# Mutating a minibinder against a fungal ADF-H domain protein

The target is an ADF-H domain-containing protein from Ustilaginomycotina.

Target sequence: MSTTTTVDIPASVLEETKRFRLSKSSSAGLAALVYKIEKKSLCLVVEDRIEGALEDVLEELPENSPRFLVVSYQLQHRDGRVSYPLFILYWAPTTSSNDQSMLYASALSNFSVQVDIAKVIDVRDGELSKQALEERLGA

Starting minibinder: DYFDPQKEYRKYFRLFLEEKSPEKALEIIFEFFEALLENGVSEKEFLEYYFQMFFFFYYKFNN

Co-folded model of the target and the binder:
Amino acid sequence: MSTTTTVDIPASVLEETKRFRLSKSSSAGLAALVYKIEKKSLCLVVEDRIEGALEDVLEELPENSPRFLVVSYQLQHRDGRVSYPLFILYWAPTTSSNDQSMLYASALSNFSVQVDIAKVIDVRDGELSKQALEERLGA
Amino acid sequence: DYFDPQKEYRKYFRLFLEEKSPEKALEIIFEFFEALLENGVSEKEFLEYYFQMFFFFYYKFNN
């Protein structure tokens, strides 16, 4: 773990993430915060809050730029039990510029630590099926 | 104001990002290192910035 950071994560962003984490257990379907690194300031910001089916959420994400998402996913089990696994979706299209890819890759570990979410699922080709996601969440 | 190595690092890193020439990018990196040394940052702090800057340099110019 480095004591220096390239991308700053402001306290306000961490506070907004905490509010999302604490409130998401009652959400139906997928709910997410979308984070962007502002190149001019080298700061992480919350860009949007989105809800919907997985495929609709992925379609809202930029085709050629990375993002971090904190996702609360409603996982229904066959026995009728419902859980709300929380994870980071690392949106990293291969069509992203090298500079953008470098910035997000360098920030991922610190972001994961700061938001206290260890589970990271990366998407590079713009595809993640519901089945594949649920298998990675341990369904 | 007191010397803030994180603030200086981000300033030089933004210049580094915009630079297309590896030779000029190295000049930016060494200028940052000179600022660290002139302001008496610890050996541990200097080495952390050193390895971080050269990691990014190799990533940027070896692709």
């Amino acid at each position: 773990m480095s004591t220096t950071t390239t991308v700053d994560i402001p306290a306000s962003v961490l506070e907004e993430t905490k509010r999302f984490r604490l409130s998401k257990s009652s959400s139906a379907g997928l709910a997410a915060l979308v984070y962007k690194i502002e190149k001019k300031s080298l700061c992480l910001v919350v860009e949007d809050r989105i809800e919907g089916a997985l495929e609709d959420v992925l379609e809202e994400l930029p085709e050629n730029s990375p993002r971090f998402l904190v996702v609360s996913y409603q996982l229904q089990h066959r026995d009728g039990r419902v859980s709300y696994p929380l994870f980071i979706l690392y949106w990293a299209p291969t069509t992203s510029s090298n500079d953008q890819s470098m910035l997000y890759a360098s920030a991922l570990s610190n972001f994961s630590v700061q938001v206290d979410i260890a589970k990271v699922i990366d998407v590079r080709d713009g595809e993640l099926s519901k089945q594949a996601l649920e298998e990675r969440l341990g369904a | 104001d007191y010397f803030d190595p994180q603030k200086e690092y981000r300033k030089y890193f933004r210049l580094f990002l915009e630079e297309k020439s590896p030779e000029k990018a190295l000049e930016i990196i060494f200028e940052f290192f000179e600022a660290l040394l002139e302001n008496g940052v610890s050996e541990k702090e200097f080495l952390e910035y050193y390895f971080q800057m050269f990691f990014f340099f190799y990533y940027k110019f070896n692709n």

All structures and outcomes here come from computation, and no affinity has been measured.

## Mutant 1

R14→I/Y59→N is predicted to bind better than the starting design and becomes the best design so far. The start has no reliable placement on the target. Now I14, in binder helix 1, rests against target K40, S41 and L42, while N59, in helix 3, meets target M102. Isoleucine plausibly suits the leucine and avoids placing a positive charge beside the lysine, though either mutation could be responsible.

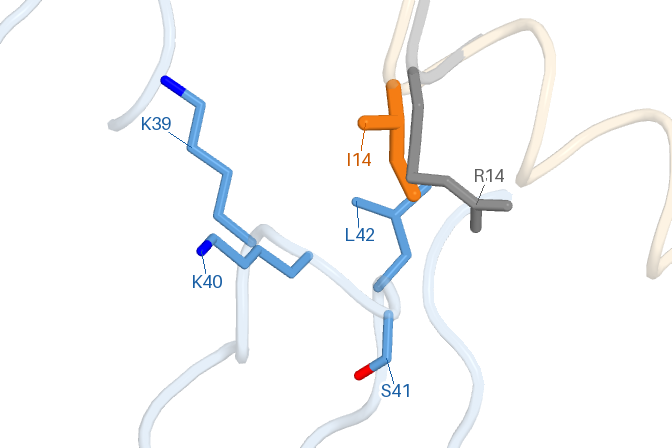
R14→I beside target K39, K40, S41 and L42, with the old side chain gray, the new one orange and target residues blue. Dashes in these pictures mark polar contacts in a single prediction; the text goes by what most predictions agree on, which may be fewer bonds.

## Mutant 2

F13→R/E48→D/K60→E ranks far worse than the best design so far. The binder loses its defined pose. F13 had lain against target T6, L42 and L103, a largely nonpolar patch ill suited to arginine. In helix 3, K60 had formed a salt bridge with target D99, which glutamate would tend to repel. E48 had only grazed the target's N-terminus.

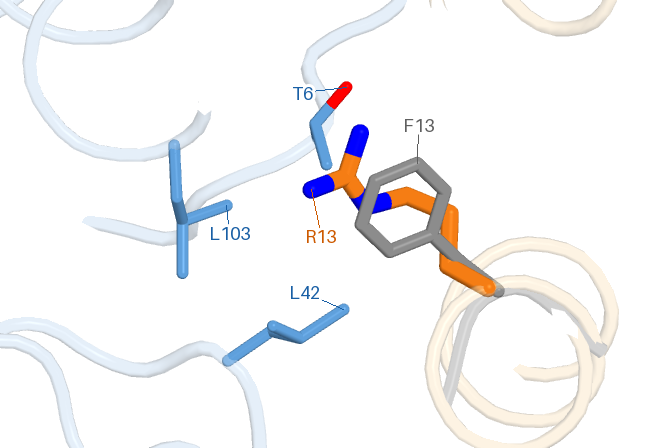
F13→R laid onto the earlier pose, near target T6, L42 and L103.

## Mutant 3

R10→Y/E48→N is expected to hurt greatly. R10, in helix 1, had hydrogen-bonded to target T5 and the backbone of T5 and T6, while leaning on D8 and L42. Tyrosine lacks arginine's flexibility and multiple hydrogen-bond donors, which may explain why no convincing pose remains. Removing the charge of binder E48 could also contribute.

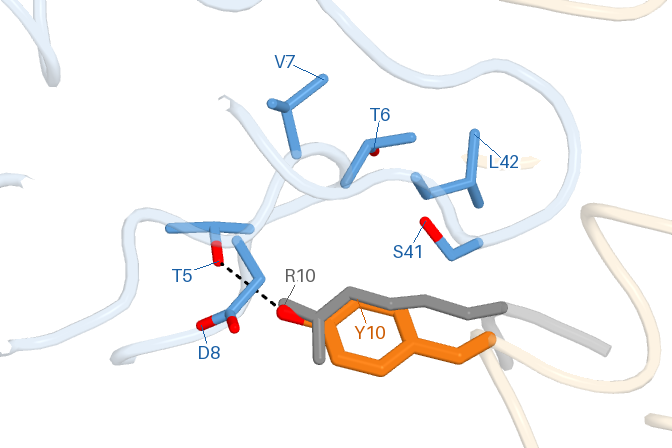
R10→Y among target T5, T6, V7, D8, S41 and L42.

## Mutant 4

F13→L/I14→V/E48→P comes out behind in the prediction. Binder L13 keeps target L42 but loses T6 and L103, and the smaller V14 no longer reaches target S41. P48 still skims the target's N-terminus, though proline may strain helix 3. Binder L17 picks up target L103, but hydrogen bonds from binder R10 and Q52 to the N-terminal threonines disappear.

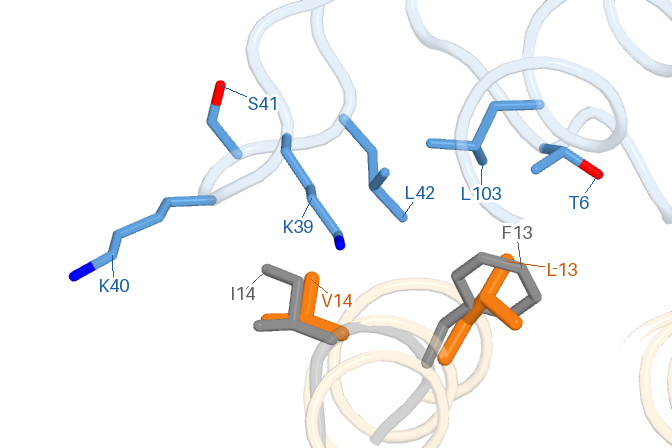
I14→V and F13→L near target T6, K40, S41, L42 and L103.

## Mutant 5

With Y9→E/Q52→V, the design ranks far worse. Y9, in helix 1, had both covered target T6 and hydrogen-bonded to it, and Q52, in helix 3, had hydrogen-bonded to target T4 and T6. Glutamate has no ring to lay on T6, and valine may be too short to replace those bonds with useful packing. No dependable pose emerges.

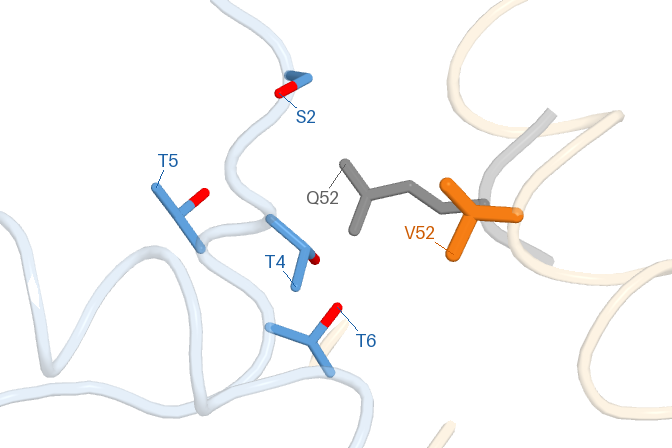
Q52→V near target S2, T4, T5 and T6.

## Mutant 6

R10→K/F13→L is predicted to destabilize the complex. Binder K10 forms a salt bridge with target D8 but gives up arginine's contacts with T5, T6 and L42, suggesting that charge alone may not suffice. Binder L13 again holds only target L42. Elsewhere, binder L17 gains target L103 and binder F56 loses target S106.

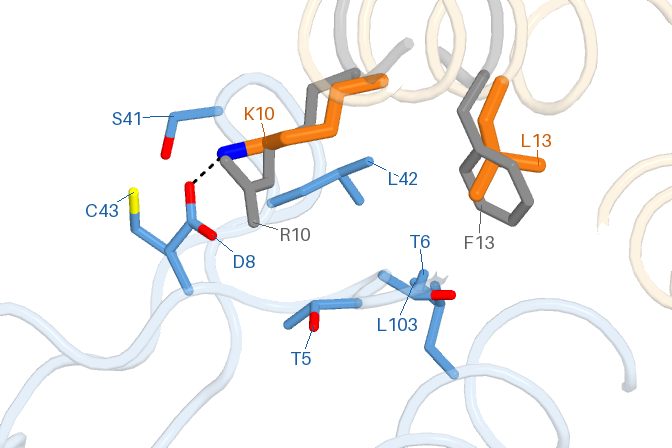
R10→K and F13→L near target T5, T6, D8, L42 and L103.

## Mutant 7

Y9→M/E45→L/Q52→M falls far behind in the prediction. The binder again has no trustworthy placement. E45, in helix 3, had no lasting target contact, so the methionines are likelier causes. Neither readily reproduces the hydrogen bonds of Y9 and Q52 to the target's threonines, and M9 also lacks a ring to cover target T6.

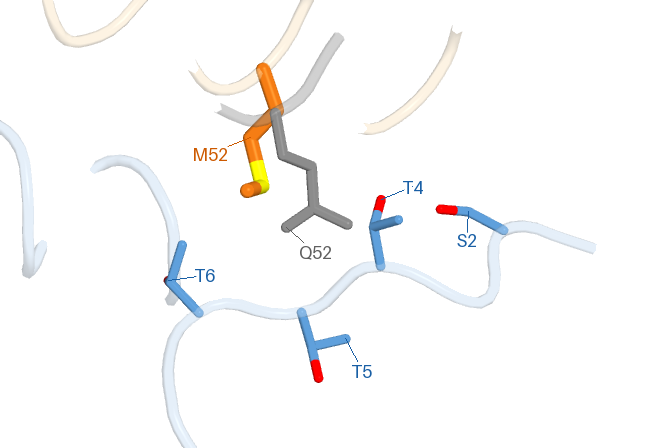
Q52→M beside target S2, T4, T5 and T6.

## Mutant 8

R10→Y/E45→D/F56→Q is predicted to bind far worse. The pose becomes uncertain, as it did with the earlier tyrosine at binder position 10. In addition, F56 in helix 3 had nestled against target T6, M102 and S106, and polar glutamine is probably a poor substitute beside the methionine. E45→D changes a residue with no steady target partner.

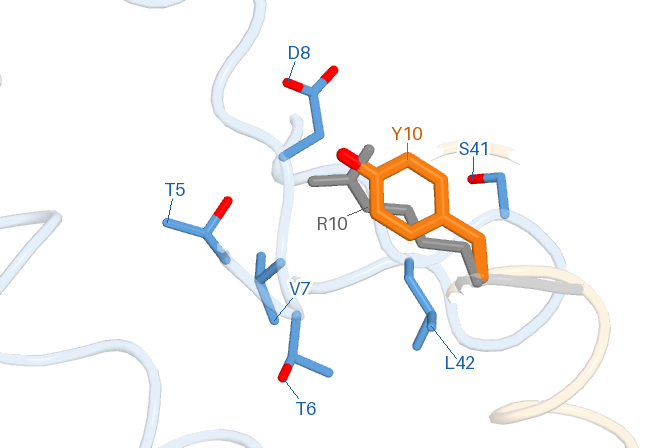
R10→Y laid onto the earlier pose, near target T5, T6, D8 and L42.

## Mutant 9

For R10→V/F13→W/Y49→F, the ranking is much worse. No reliable pose survives. Valine cannot supply R10's hydrogen bonds, tryptophan may crowd the space by target T6, L42 and L103, and Y49→F removes a hydroxyl from the helix 3 ring touching target T4. Their effects cannot be separated.

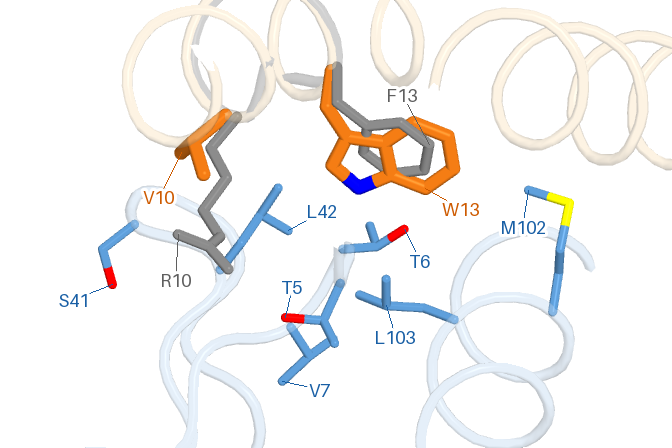
R10→V and F13→W laid onto the earlier pose, near target T5, T6, L42 and L103.

## Mutant 10

F13→M/F33→L/E45→L is expected to help and becomes the best design so far. Binder M13 keeps target T6, which leucine had lost, but lets go of L42 and L103. L33, in helix 2, stays off the interface, and L45 only brushes target T4. Binder R10 loses target L42, and binder L17 loses target K39 and D99. These contacts do not explain the gain.

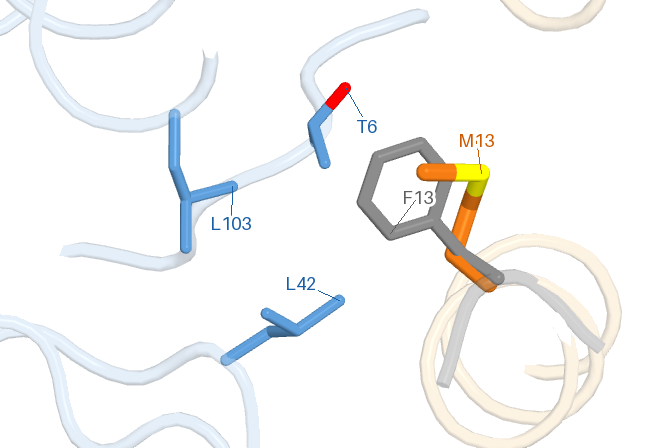
F13→M near target T6, L42 and L103.

## Mutant 11

Y9→H/E34→D/F55→S ranks worse than the new best design so far. Binder H9 preserves tyrosine's packing and hydrogen bond at target T6. Positions 34 (helix 2) and 55 (helix 3) make no steady target contact before or after. Binder R10 and M13 regain target L42, and binder L17 regains target D99, but binder Q6 and R10 lose their hydrogen bonds to target T5.

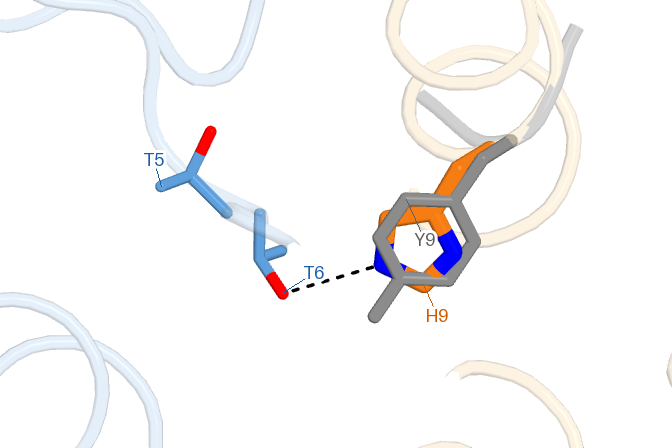
Y9→H next to target T5 and T6.

## Mutant 12

Y9→H/Q52→I/F55→S is predicted to bind far better and takes over as the best design so far. Binder I52 trades glutamine's hydrogen bonds for packing on target T4, perhaps against its methyl group. H9 holds target T6, and S55 grazes target M102.

The other contacts shift just as in mutant 11, so losing the bonds to target T5 probably does not explain that setback. The two mutants differ only at positions 34 and 52, which suggests that I52 helps, D34 hurts, or both. Valine and methionine at 52 fared badly, but they accompanied loss of the ring at position 9.

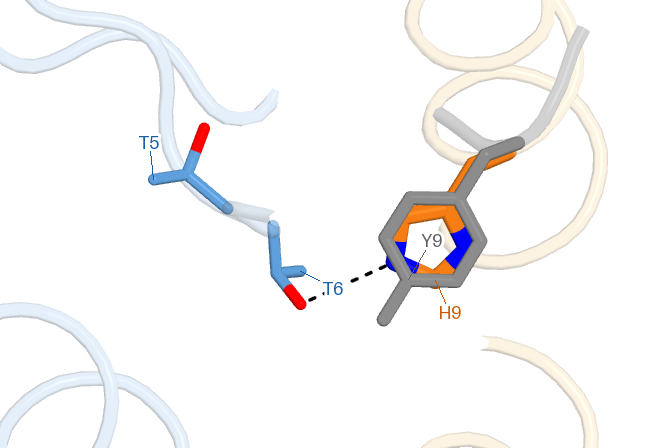
Y9→H with target T5 and T6.

## Mutant 13

Y58→F/N62→F comes out ahead in the prediction and is carried forward. Neither helix 3 position touches the target steadily, before or after. The binder's terminal N63 gains a backbone hydrogen bond to target N98, so the more hydrophobic side chains may act indirectly, by settling the end of the helix.

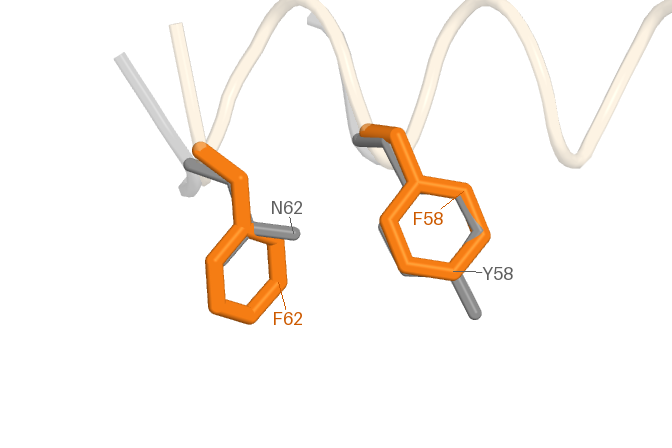
Y58→F and N62→F, with no target residue close enough to be drawn.

## Mutant 14

F56→I/N59→H is predicted to destabilize the complex greatly. Binder F56 had spanned target M102 and L103, whereas I56 reaches only M102. H59 keeps M102 but loses asparagine's packing on target N98 and its hydrogen bond to that residue's backbone. Binder N63 lets go of N98 too. Renewed bonds from binder R10 to target T5 and T6 apparently cannot compensate.

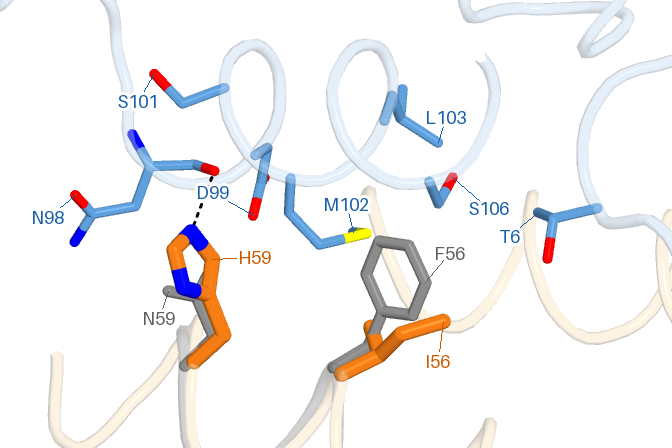
N59→H and F56→I near target N98, D99, M102, L103 and S106.

## Mutant 15

E48→D/F56→H/N63→Y ranks far worse. Binder D48 keeps the hydrogen bond that E48 now makes to target T4 and adds packing there. H56 still touches target M102 and L103, but its polar ring probably suits these greasy side chains less than phenylalanine does. Y63 loses the backbone bond to target N98 and scarcely meets it.

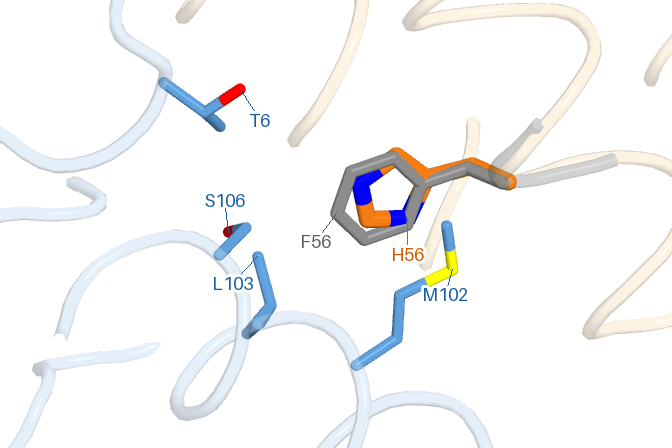
F56→H near target T6, M102, L103 and S106.

## Mutant 16

L45→Q/E48→R/K60→N is expected to hurt badly. Binder Q45 loses leucine's faint contact with target T4, and R48 only skims target S2, T3 and T4, without glutamate's hydrogen bond. Short, neutral N60 gives up both the salt bridge and the packing with target D99. Helix 3 thus appears to loosen at both ends.

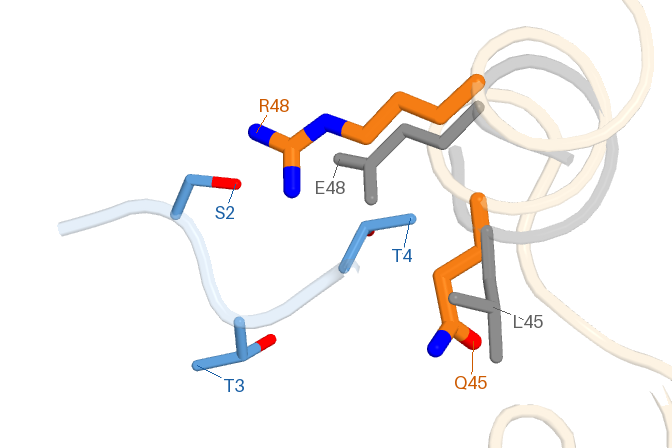
E48→R and L45→Q near target S2, T3 and T4.

## Mutant 17

R10→L/S55→N comes out far behind in the prediction. The binder adopts a different pose, in which neither new residue has a lasting target contact. R10 had stretched across target T6, D8 and L42, and S55 had only brushed target M102. Losing arginine's reach and charge is the likelier cause.

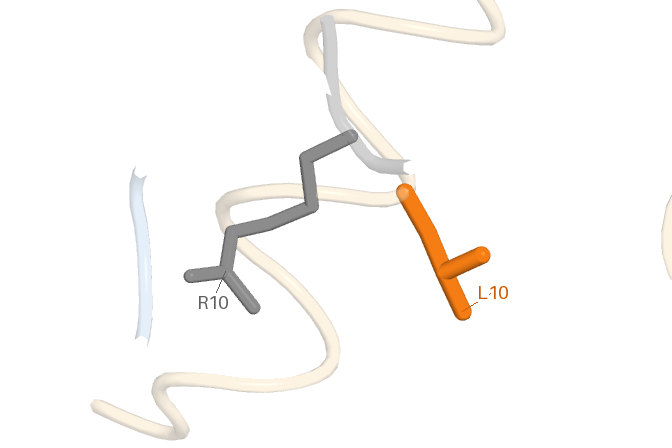
R10→L with the old binder laid onto the new pose, and no target residue close enough to be drawn.

## What the predictions favor

Mutant 13 is the best design overall. It ranks far better than the start and has a confidently predicted interface.

Final sequence: DYFDPQKEHRKYMILFLEEKSPEKALEIIFEFLEALLENGVSEKLFLEYYFIMFSFFFNKFFN

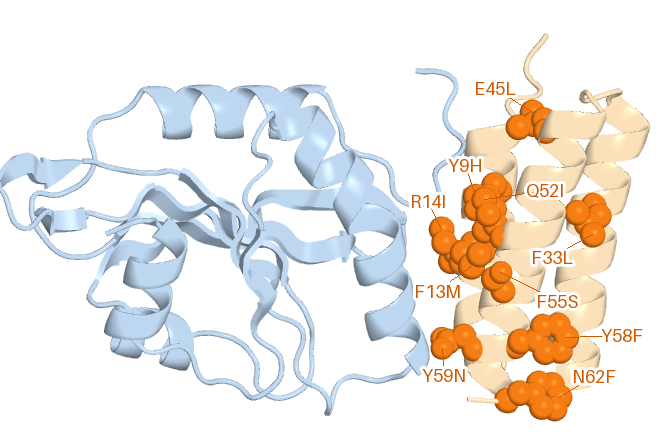
The final complex, with the target pale blue, the binder pale orange and side chains that differ from the start as orange spheres.

Mutations were always tested in groups, so preferences at single positions are inferences. On binder helix 1, the predictions favor a hydrogen-bonding ring at position 9 for target T6, and arginine at 10 across target T6, D8 and L42. They favor flexible, nonpolar methionine at 13 against target T6 and L42, and isoleucine at 14 against target K40, S41 and L42. Binder L17 adds packing on target D99.

On helix 3, the favored arrangement surrounds target T4 with hydrogen-bonding E48 and the packing side chains of Y49 and I52. It places a nonpolar aromatic ring at 56 on target M102 and L103, a small hydrogen-bonding asparagine at 59 by target N98, and a positive lysine at 60 opposite target D99. The backbone of binder N63 also bonds to target N98.

The changes to avoid are those seen only in mutants predicted to bind worse: replacing R10, E48, F56 or K60, removing the ring at 9, or putting arginine, leucine or tryptophan at 13.